# Reading the interface of a minibinder and a transcobalamin-like domain

The starting design was a 66-residue minibinder of three helices, modeled against a bacterial transcobalamin-like C-terminal domain-containing protein. All structures and binding effects described here were computed, not measured.

Target sequence: MANSVANQFVDWGSEFHNPPWQANDRIAIAPGVTTVFDLLTADGVSPALNPQWQGSGASLFITGLGGVEANQGGNGYWWVYFVNGQMSAVSCAVYTLQPGDSVAWDYKHYSSGLKQAVHPPLV

Starting design: SVEERKRLGRRIVQAMWDFMPEEDRPKLLEAIRHAKRVQGVSPEDDENFDMAAVAQRILAYLLRNN

The two are predicted to dock like this:
């Protein structure tokens, strides 16, 4: 809570796991680790995450996590992120973290609605 | 650069369009119109519209309708 850490979940749902994949990290907020994007690229993040992106700043757009491409094969699924259960409309590179923020990345069909996938609680 | 950023944004949204069933394409057009309103540009203005800067907003808009 008062600690300078953020929690990061990445899970693309059981229907697309082969095998099931997820990351579950606690990452210190520090100089150079102040945005949602910084959590993906921070030291100590799960190596399997292997984030891919295009652009920078407000134009930075995530194109892959965990070896799963956005709109893979034209399937209509995209990587989206939620902070404390709310989906964001801004690039992850410009979302400034608060201590204790919980970030969840879900691989969601564009028609599936705003509901965040259920993630296990972080310790 | 501005030109590189515009090209990247067009590629992302073009991919949404190309693989979207025809029945869903009006939703994408509305999402683009919403993003232009947020950017303060008219619906017909493609020159001043920075699609890359609002690609995430377009996506969030699509999800909101379901």

Binder helix 3 lay across target strand residues Phe61, Trp78 and Val80 and the loop containing Ala89. Helix 1 also reached target Phe61 and Trp78, while the binder's next loop and the start of helix 2 met target Tyr110. Each mutant was made from, and compared with, the best design so far, called the working design. Swaps always name binder positions.

## Around target Val80 and Tyr110

Glu23Ser/Leu63Ile changed a helix 2 glutamate with no lasting target contact and a helix 3 leucine nestled among target Val80, Met87, Lys108, Tyr110 and Gly113. Under these swaps, predicted affinity went up, and the mutant became the working design. Ile63 kept the same neighbors, while binder Gln56 lost its hydrogen bond to the backbone of target Ser88. Isoleucine's shape may have fitted better, but this comparison could not separate the swaps.

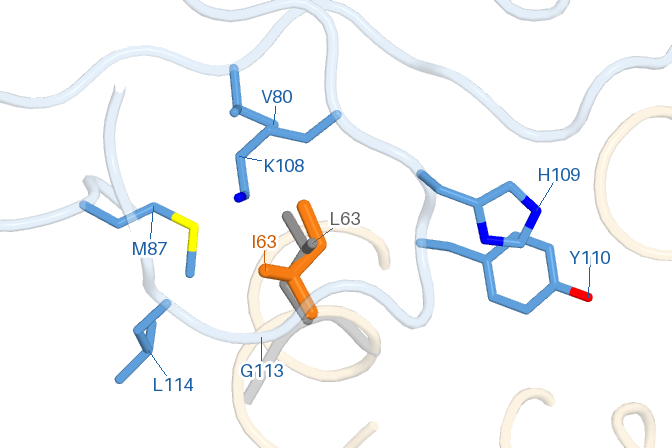
Leu63Ile among target Val80, Met87, Lys108 and Tyr110, with the old side chain gray, the new one orange and target residues blue. Only one of the repeated predictions is pictured each time, with dashes for its possible hydrogen bonds; the text goes by what most predictions agree on, which may be fewer bonds.

Met20Tyr replaced a loop methionine that rested against target Tyr110. Applied to the working design, it was predicted to disfavor binding strongly and was dropped. Tyr20 still met target Tyr110, but binder Leu62 no longer did. A rigid ring probably disturbed packing that flexible methionine allowed.

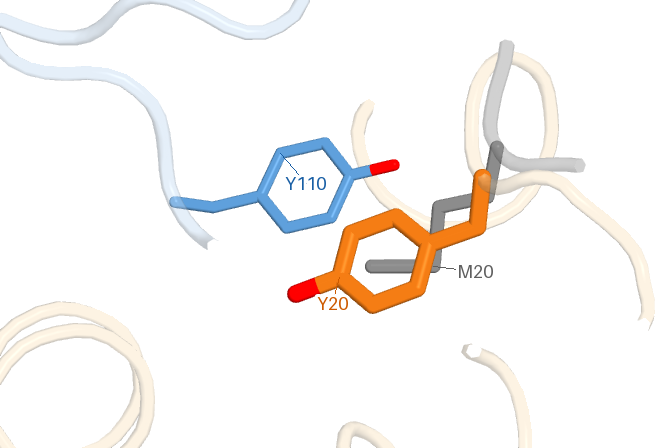
Met20Tyr beside target Tyr110.

Ile63Ala shortened the side chain lying between target Val80, Met87 and Tyr110. This variant was predicted to bind far worse and was discarded. It had no reliable placement on the target, plausibly because a methyl group left too much nonpolar space unfilled.

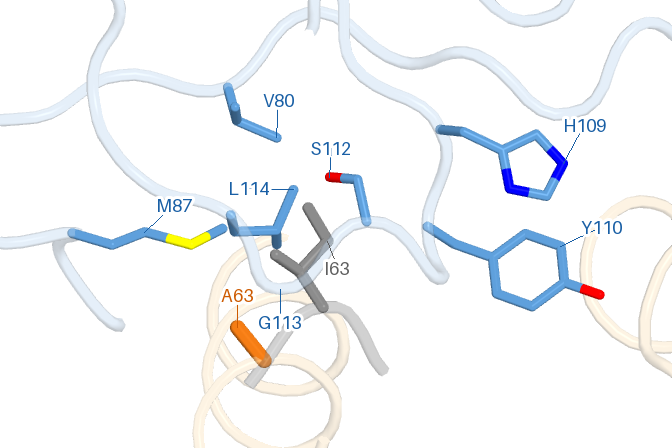
Ile63Ala with target Val80, Met87, Tyr110 and Leu114.

Ile63Tyr put an aromatic ring into the same site. In this variant, the modeled interaction was weakened, so isoleucine stayed. Tyr63 retained the old contacts, reached target His109 and hydrogen-bonded to the backbone of target Lys108. The site seemed to prefer a medium-sized aliphatic group, even over one that touched more of the target.

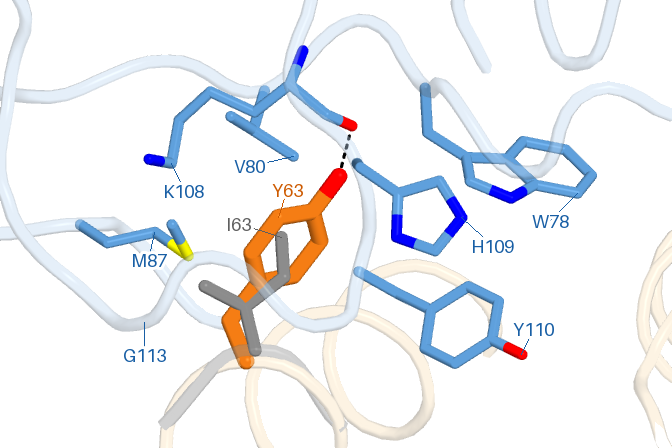
Ile63Tyr with target Trp78, Val80, Lys108, His109 and Tyr110.

## The end of helix 1

Phe19His exchanged the ring lying against target Gly74 for a more polar one. The prediction was that binding would be essentially unchanged, and the swap was not kept. His19 still touched Gly74 and formed a hydrogen bond to target Asn71, while binder Arg64 reached target Met87. The new bond may only have repaid the cost of displacing water.

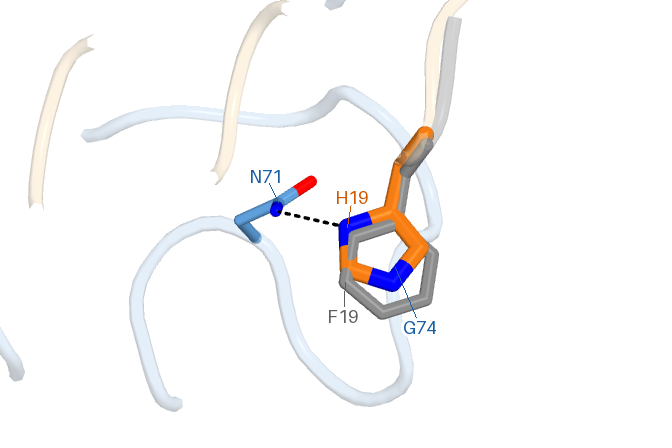
Phe19His beside target Asn71 and Gly74.

Phe19Ser removed the ring beside target Gly74 altogether. Computed affinity went up, and Ser19 joined the working design. Serine itself only grazed the target, but binder Ala15 now met target Trp78, and binder Arg64 lay against target Met87 and hydrogen-bonded to its backbone. Shedding bulk that histidine had largely retained may have let the helices settle more closely.

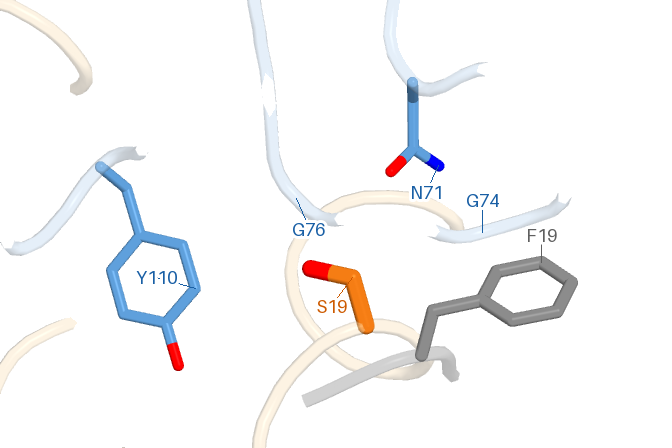
Phe19Ser with target Asn71, Gly74, Gly76 and Tyr110.

## Along helix 3

Ala52Tyr enlarged a residue that just brushed target Ala58 and Ser59. Applied to the working design, it disfavored binding in the model and was set aside. Tyr52 made only glancing contact with Ser59, so the contacts offered no clear explanation.

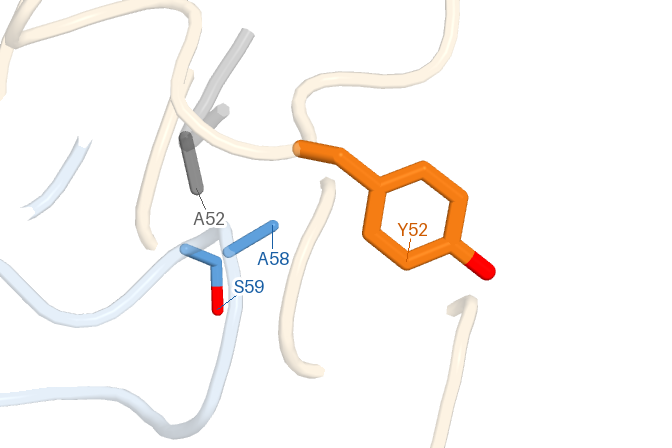
Ala52Tyr near target Ala58 and Ser59, with the old binder laid onto the new pose.

Leu62Pro replaced a helical leucine that leaned on target Tyr110. The mutant was predicted to bind far worse and was dropped. No dependable bound arrangement emerged. Proline lacks the backbone NH that a helix uses for hydrogen bonding, so it probably distorted the turn carrying binder Ile63.

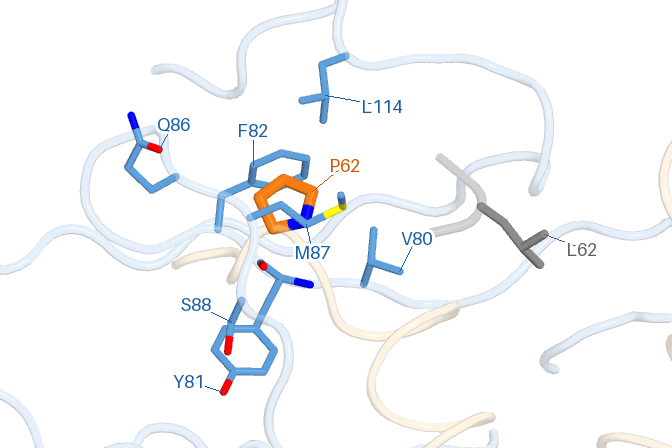
Leu62Pro laid onto the earlier design's pose, with target Val80, Phe82, Met87 and Leu114.

Arg64Gln removed the charge from a residue that touched target Met87 and Leu114 and hydrogen-bonded to the Met87 backbone. The predicted interaction was preserved, and the working design kept arginine. Gln64 touched only Leu114, suggesting that arginine's hold on Met87 contributed little.

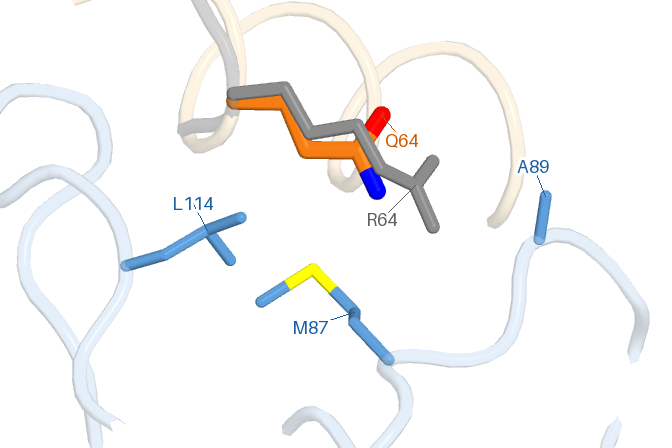
Arg64Gln with target Met87, Ala89 and Leu114.

## The flanking helices

Leu8Met altered a helix 1 residue resting on target Gln54. The expectation from modeling was unchanged binding, so leucine remained. Met8 additionally reached target Gly55 and Ser59, but extra nonpolar contact at this fairly polar edge apparently offered little.

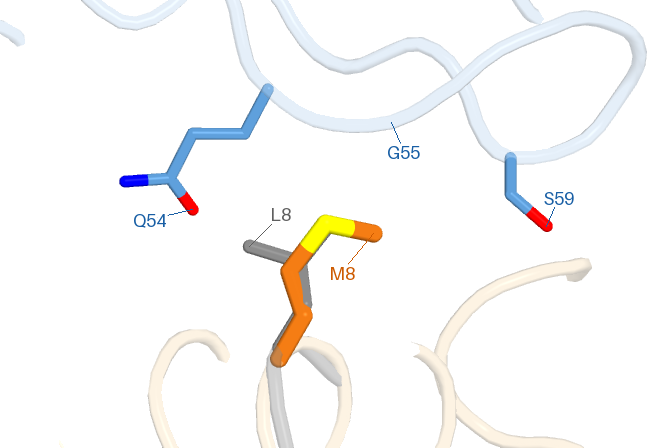
Leu8Met beside target Gln54, Gly55 and Ser59.

Ser23Glu restored the original residue at a position with no persistent target contact. Under this swap, predicted affinity held steady, and serine stayed. Glutamate found no steady partner either. This indifference pointed to Leu63Ile as the likely source of the first mutant's gain.

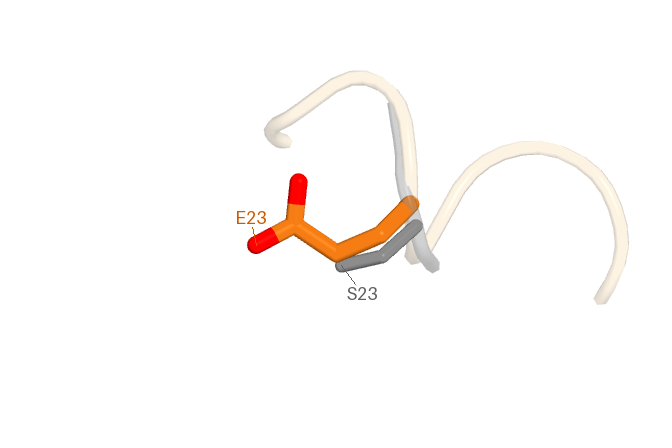
Ser23Glu, with no target residue close enough to be drawn.

Asp24Val replaced a helix 2 aspartate that touched and hydrogen-bonded to target Tyr110. The swap was computed to disfavor binding and was not retained. Val24 kept the contact but lost the bond, although the backbone of binder Ser19 gained one to the same tyrosine. Binder Leu62 and Arg64 also let go of target Tyr110 and Met87, respectively. The carboxylate probably helped hold this region in alignment.

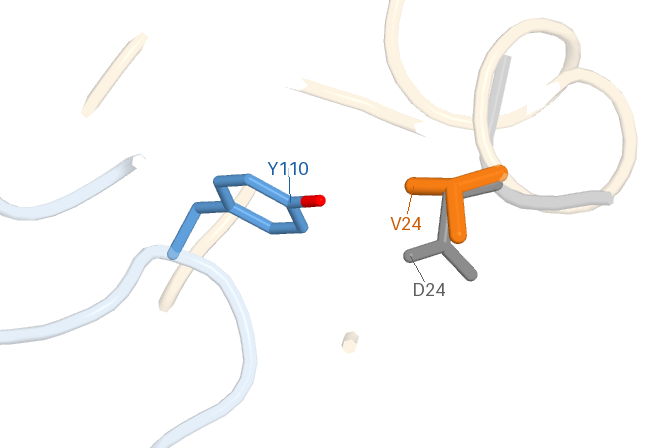
Asp24Val beside target Tyr110.

## Helix 3 and its tail

Leu59Asp introduced a charge where leucine lay on target Phe61, Trp78 and Val80. This variant was predicted to bind far worse and was discarded. Its position on the target was uncertain, consistent with the high cost of burying a carboxylate against a hydrophobic surface.

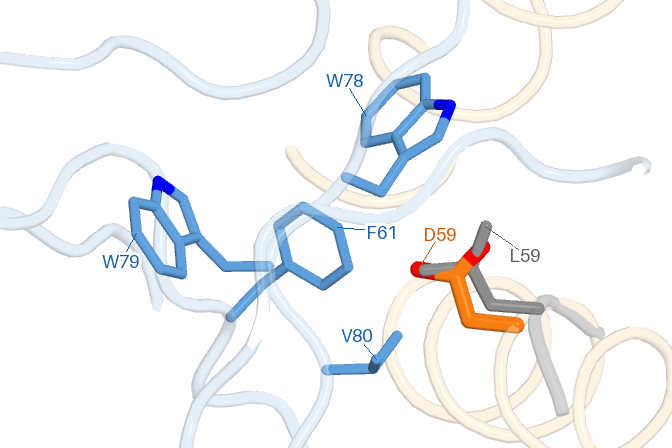
Leu59Asp laid onto the earlier design's pose, with target Phe61, Trp78, Trp79 and Val80.

Asn66Gly removed the side chain of the binder's terminal residue, which touched target Ser111. In this mutant, the modeled interaction was preserved, and asparagine was left in place. Gly66 only skimmed target Ser111 and Gly113, so the original contact appeared dispensable.

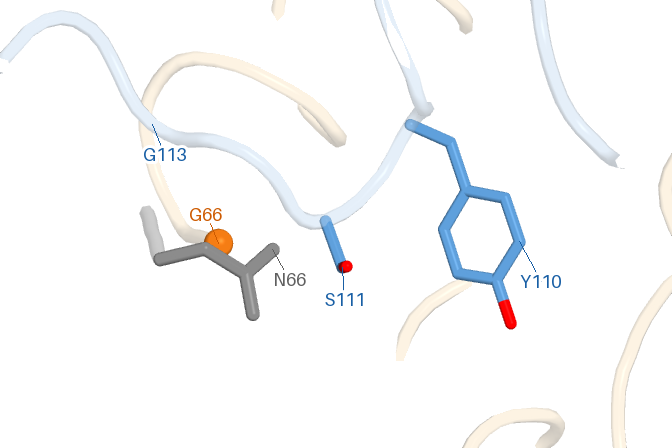
Asn66Gly near target Tyr110, Ser111 and Gly113.

Gln56Val placed a compact nonpolar group where glutamine met target Ala89 and Val90. The prediction was stronger binding, and the swap was carried forward. Val56 kept those neighbors and added target Phe61 and Ser91, though the backbone hydrogen bond between binder Arg57 and target Ala89 disappeared. Valine likely extended the hydrophobic patch around binder Leu59, one helical turn away.

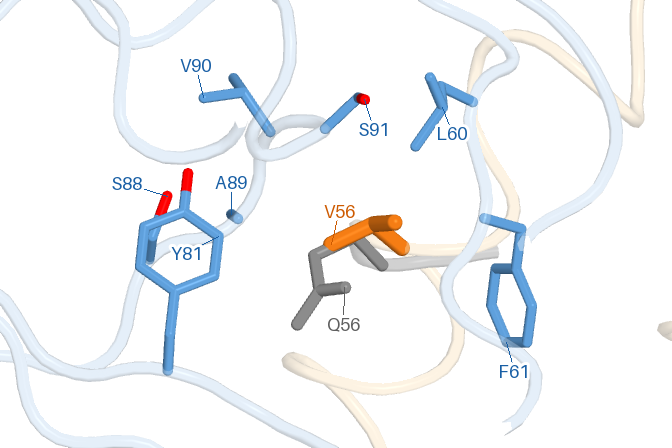
Gln56Val among target Phe61, Ala89, Val90 and Ser91.

Val54Ala trimmed a helix 3 residue that made no sustained target contact. Predicted affinity went up, and Ala54 entered the working design. It also stayed clear of the target, but binder Ala53 gained target Ala58 and binder Ala60 gained target Met87, while binder Val56 lost target Ser91. Alanine suits helices better than valine does, so the effect may have come through the stability or seating of helix 3.

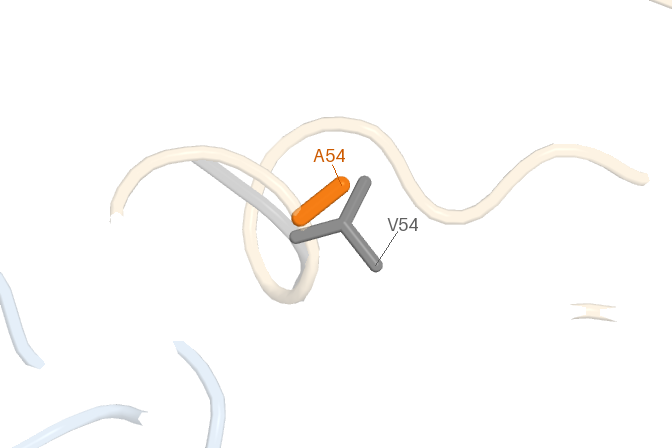
Val54Ala, with no target residue near enough to be shown.

## From target Ser59 across to Tyr110

Arg5His changed a helix 1 residue lying against target Ser59. Applied to the working design, it was binding-neutral in the model and was not adopted. His5 hardly reached Ser59. Elsewhere, binder Arg11 hydrogen-bonded to target Gln54, binder Val56 regained target Ser91, and binder Ala60 lost target Met87. These shifts may have been minor or offsetting.

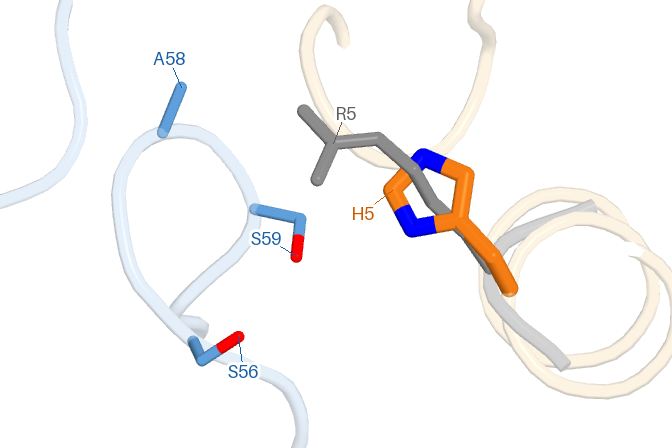
Arg5His near target Ser56, Ala58 and Ser59.

Ala55Leu enlarged a side chain touching target Phe61. The variant was predicted to bind about as well, so alanine stayed. Leu55 had the same partner, while binder Arg11 hydrogen-bonded to target Gln54 and binder Ile12 met target Trp78. The site seemed to have room for bulk without rewarding it.

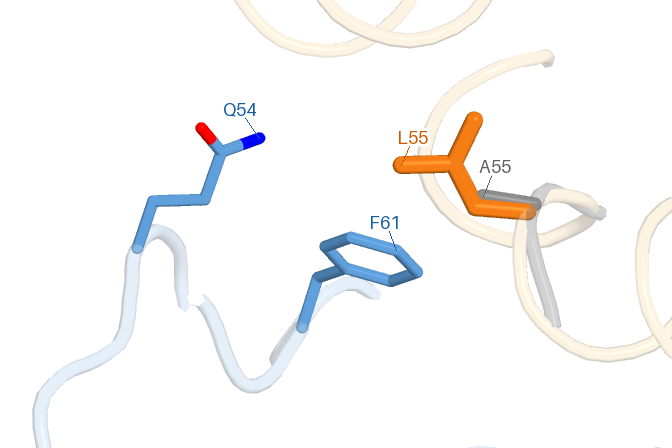
Ala55Leu beside target Gln54 and Phe61.

Met20Phe replaced the methionine against target Tyr110 with a ring lacking tyrosine's hydroxyl. In this mutant, the computed interaction was weakened, and methionine was retained. Phe20 still touched Tyr110, and binder Ser19 met target Gly74. Since both aromatic swaps fell behind, the ring itself was probably a poor fit, with the hydroxyl perhaps adding to the penalty.

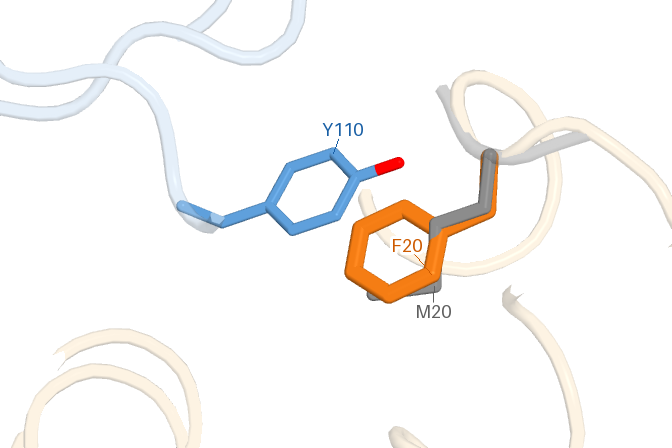
Met20Phe beside target Tyr110.

## The whole interface

The best design of the series carried Phe19Ser/Glu23Ser/Val54Ala/Gln56Val/Leu63Ile. It was predicted to bind far better than the start, and its interface was modeled with confidence.

Final design: SVEERKRLGRRIVQAMWDSMPESDRPKLLEAIRHAKRVQGVSPEDDENFDMAAAAVRILAYLIRNN

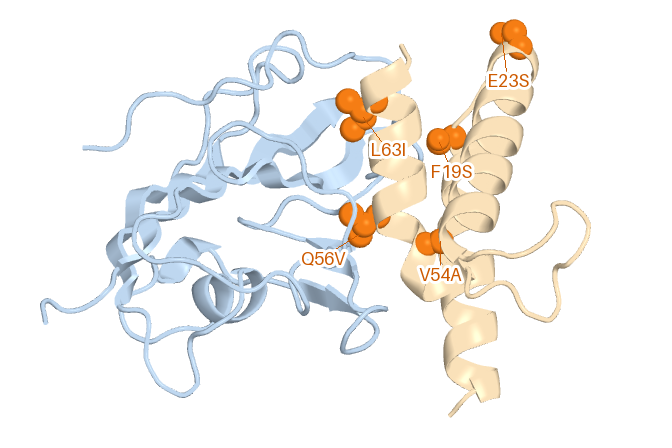
The final complex, with the target pale blue, the binder pale orange and side chains that differ from the start as orange spheres.

The predictions favored a hydrophobic face on helix 3: valine at binder position 56 against target Phe61, Ala89 and Val90, leucine at 59 over target Trp78 and Val80, and isoleucine at 63 among target Val80, Met87 and Tyr110. Around that tyrosine, they favored the binder's flexible Met20, hydrogen-bonding Asp24 and helical Leu62. Small residues were preferred at binder positions 19, 52 and 54, while 5, 8, 23, 55, 64 and 66 tolerated the alternatives tried. The predictions argued against a charge at 59, proline at 62, a tiny or aromatic side chain at 63, rings at 20 or 52, and a nonpolar replacement at 24.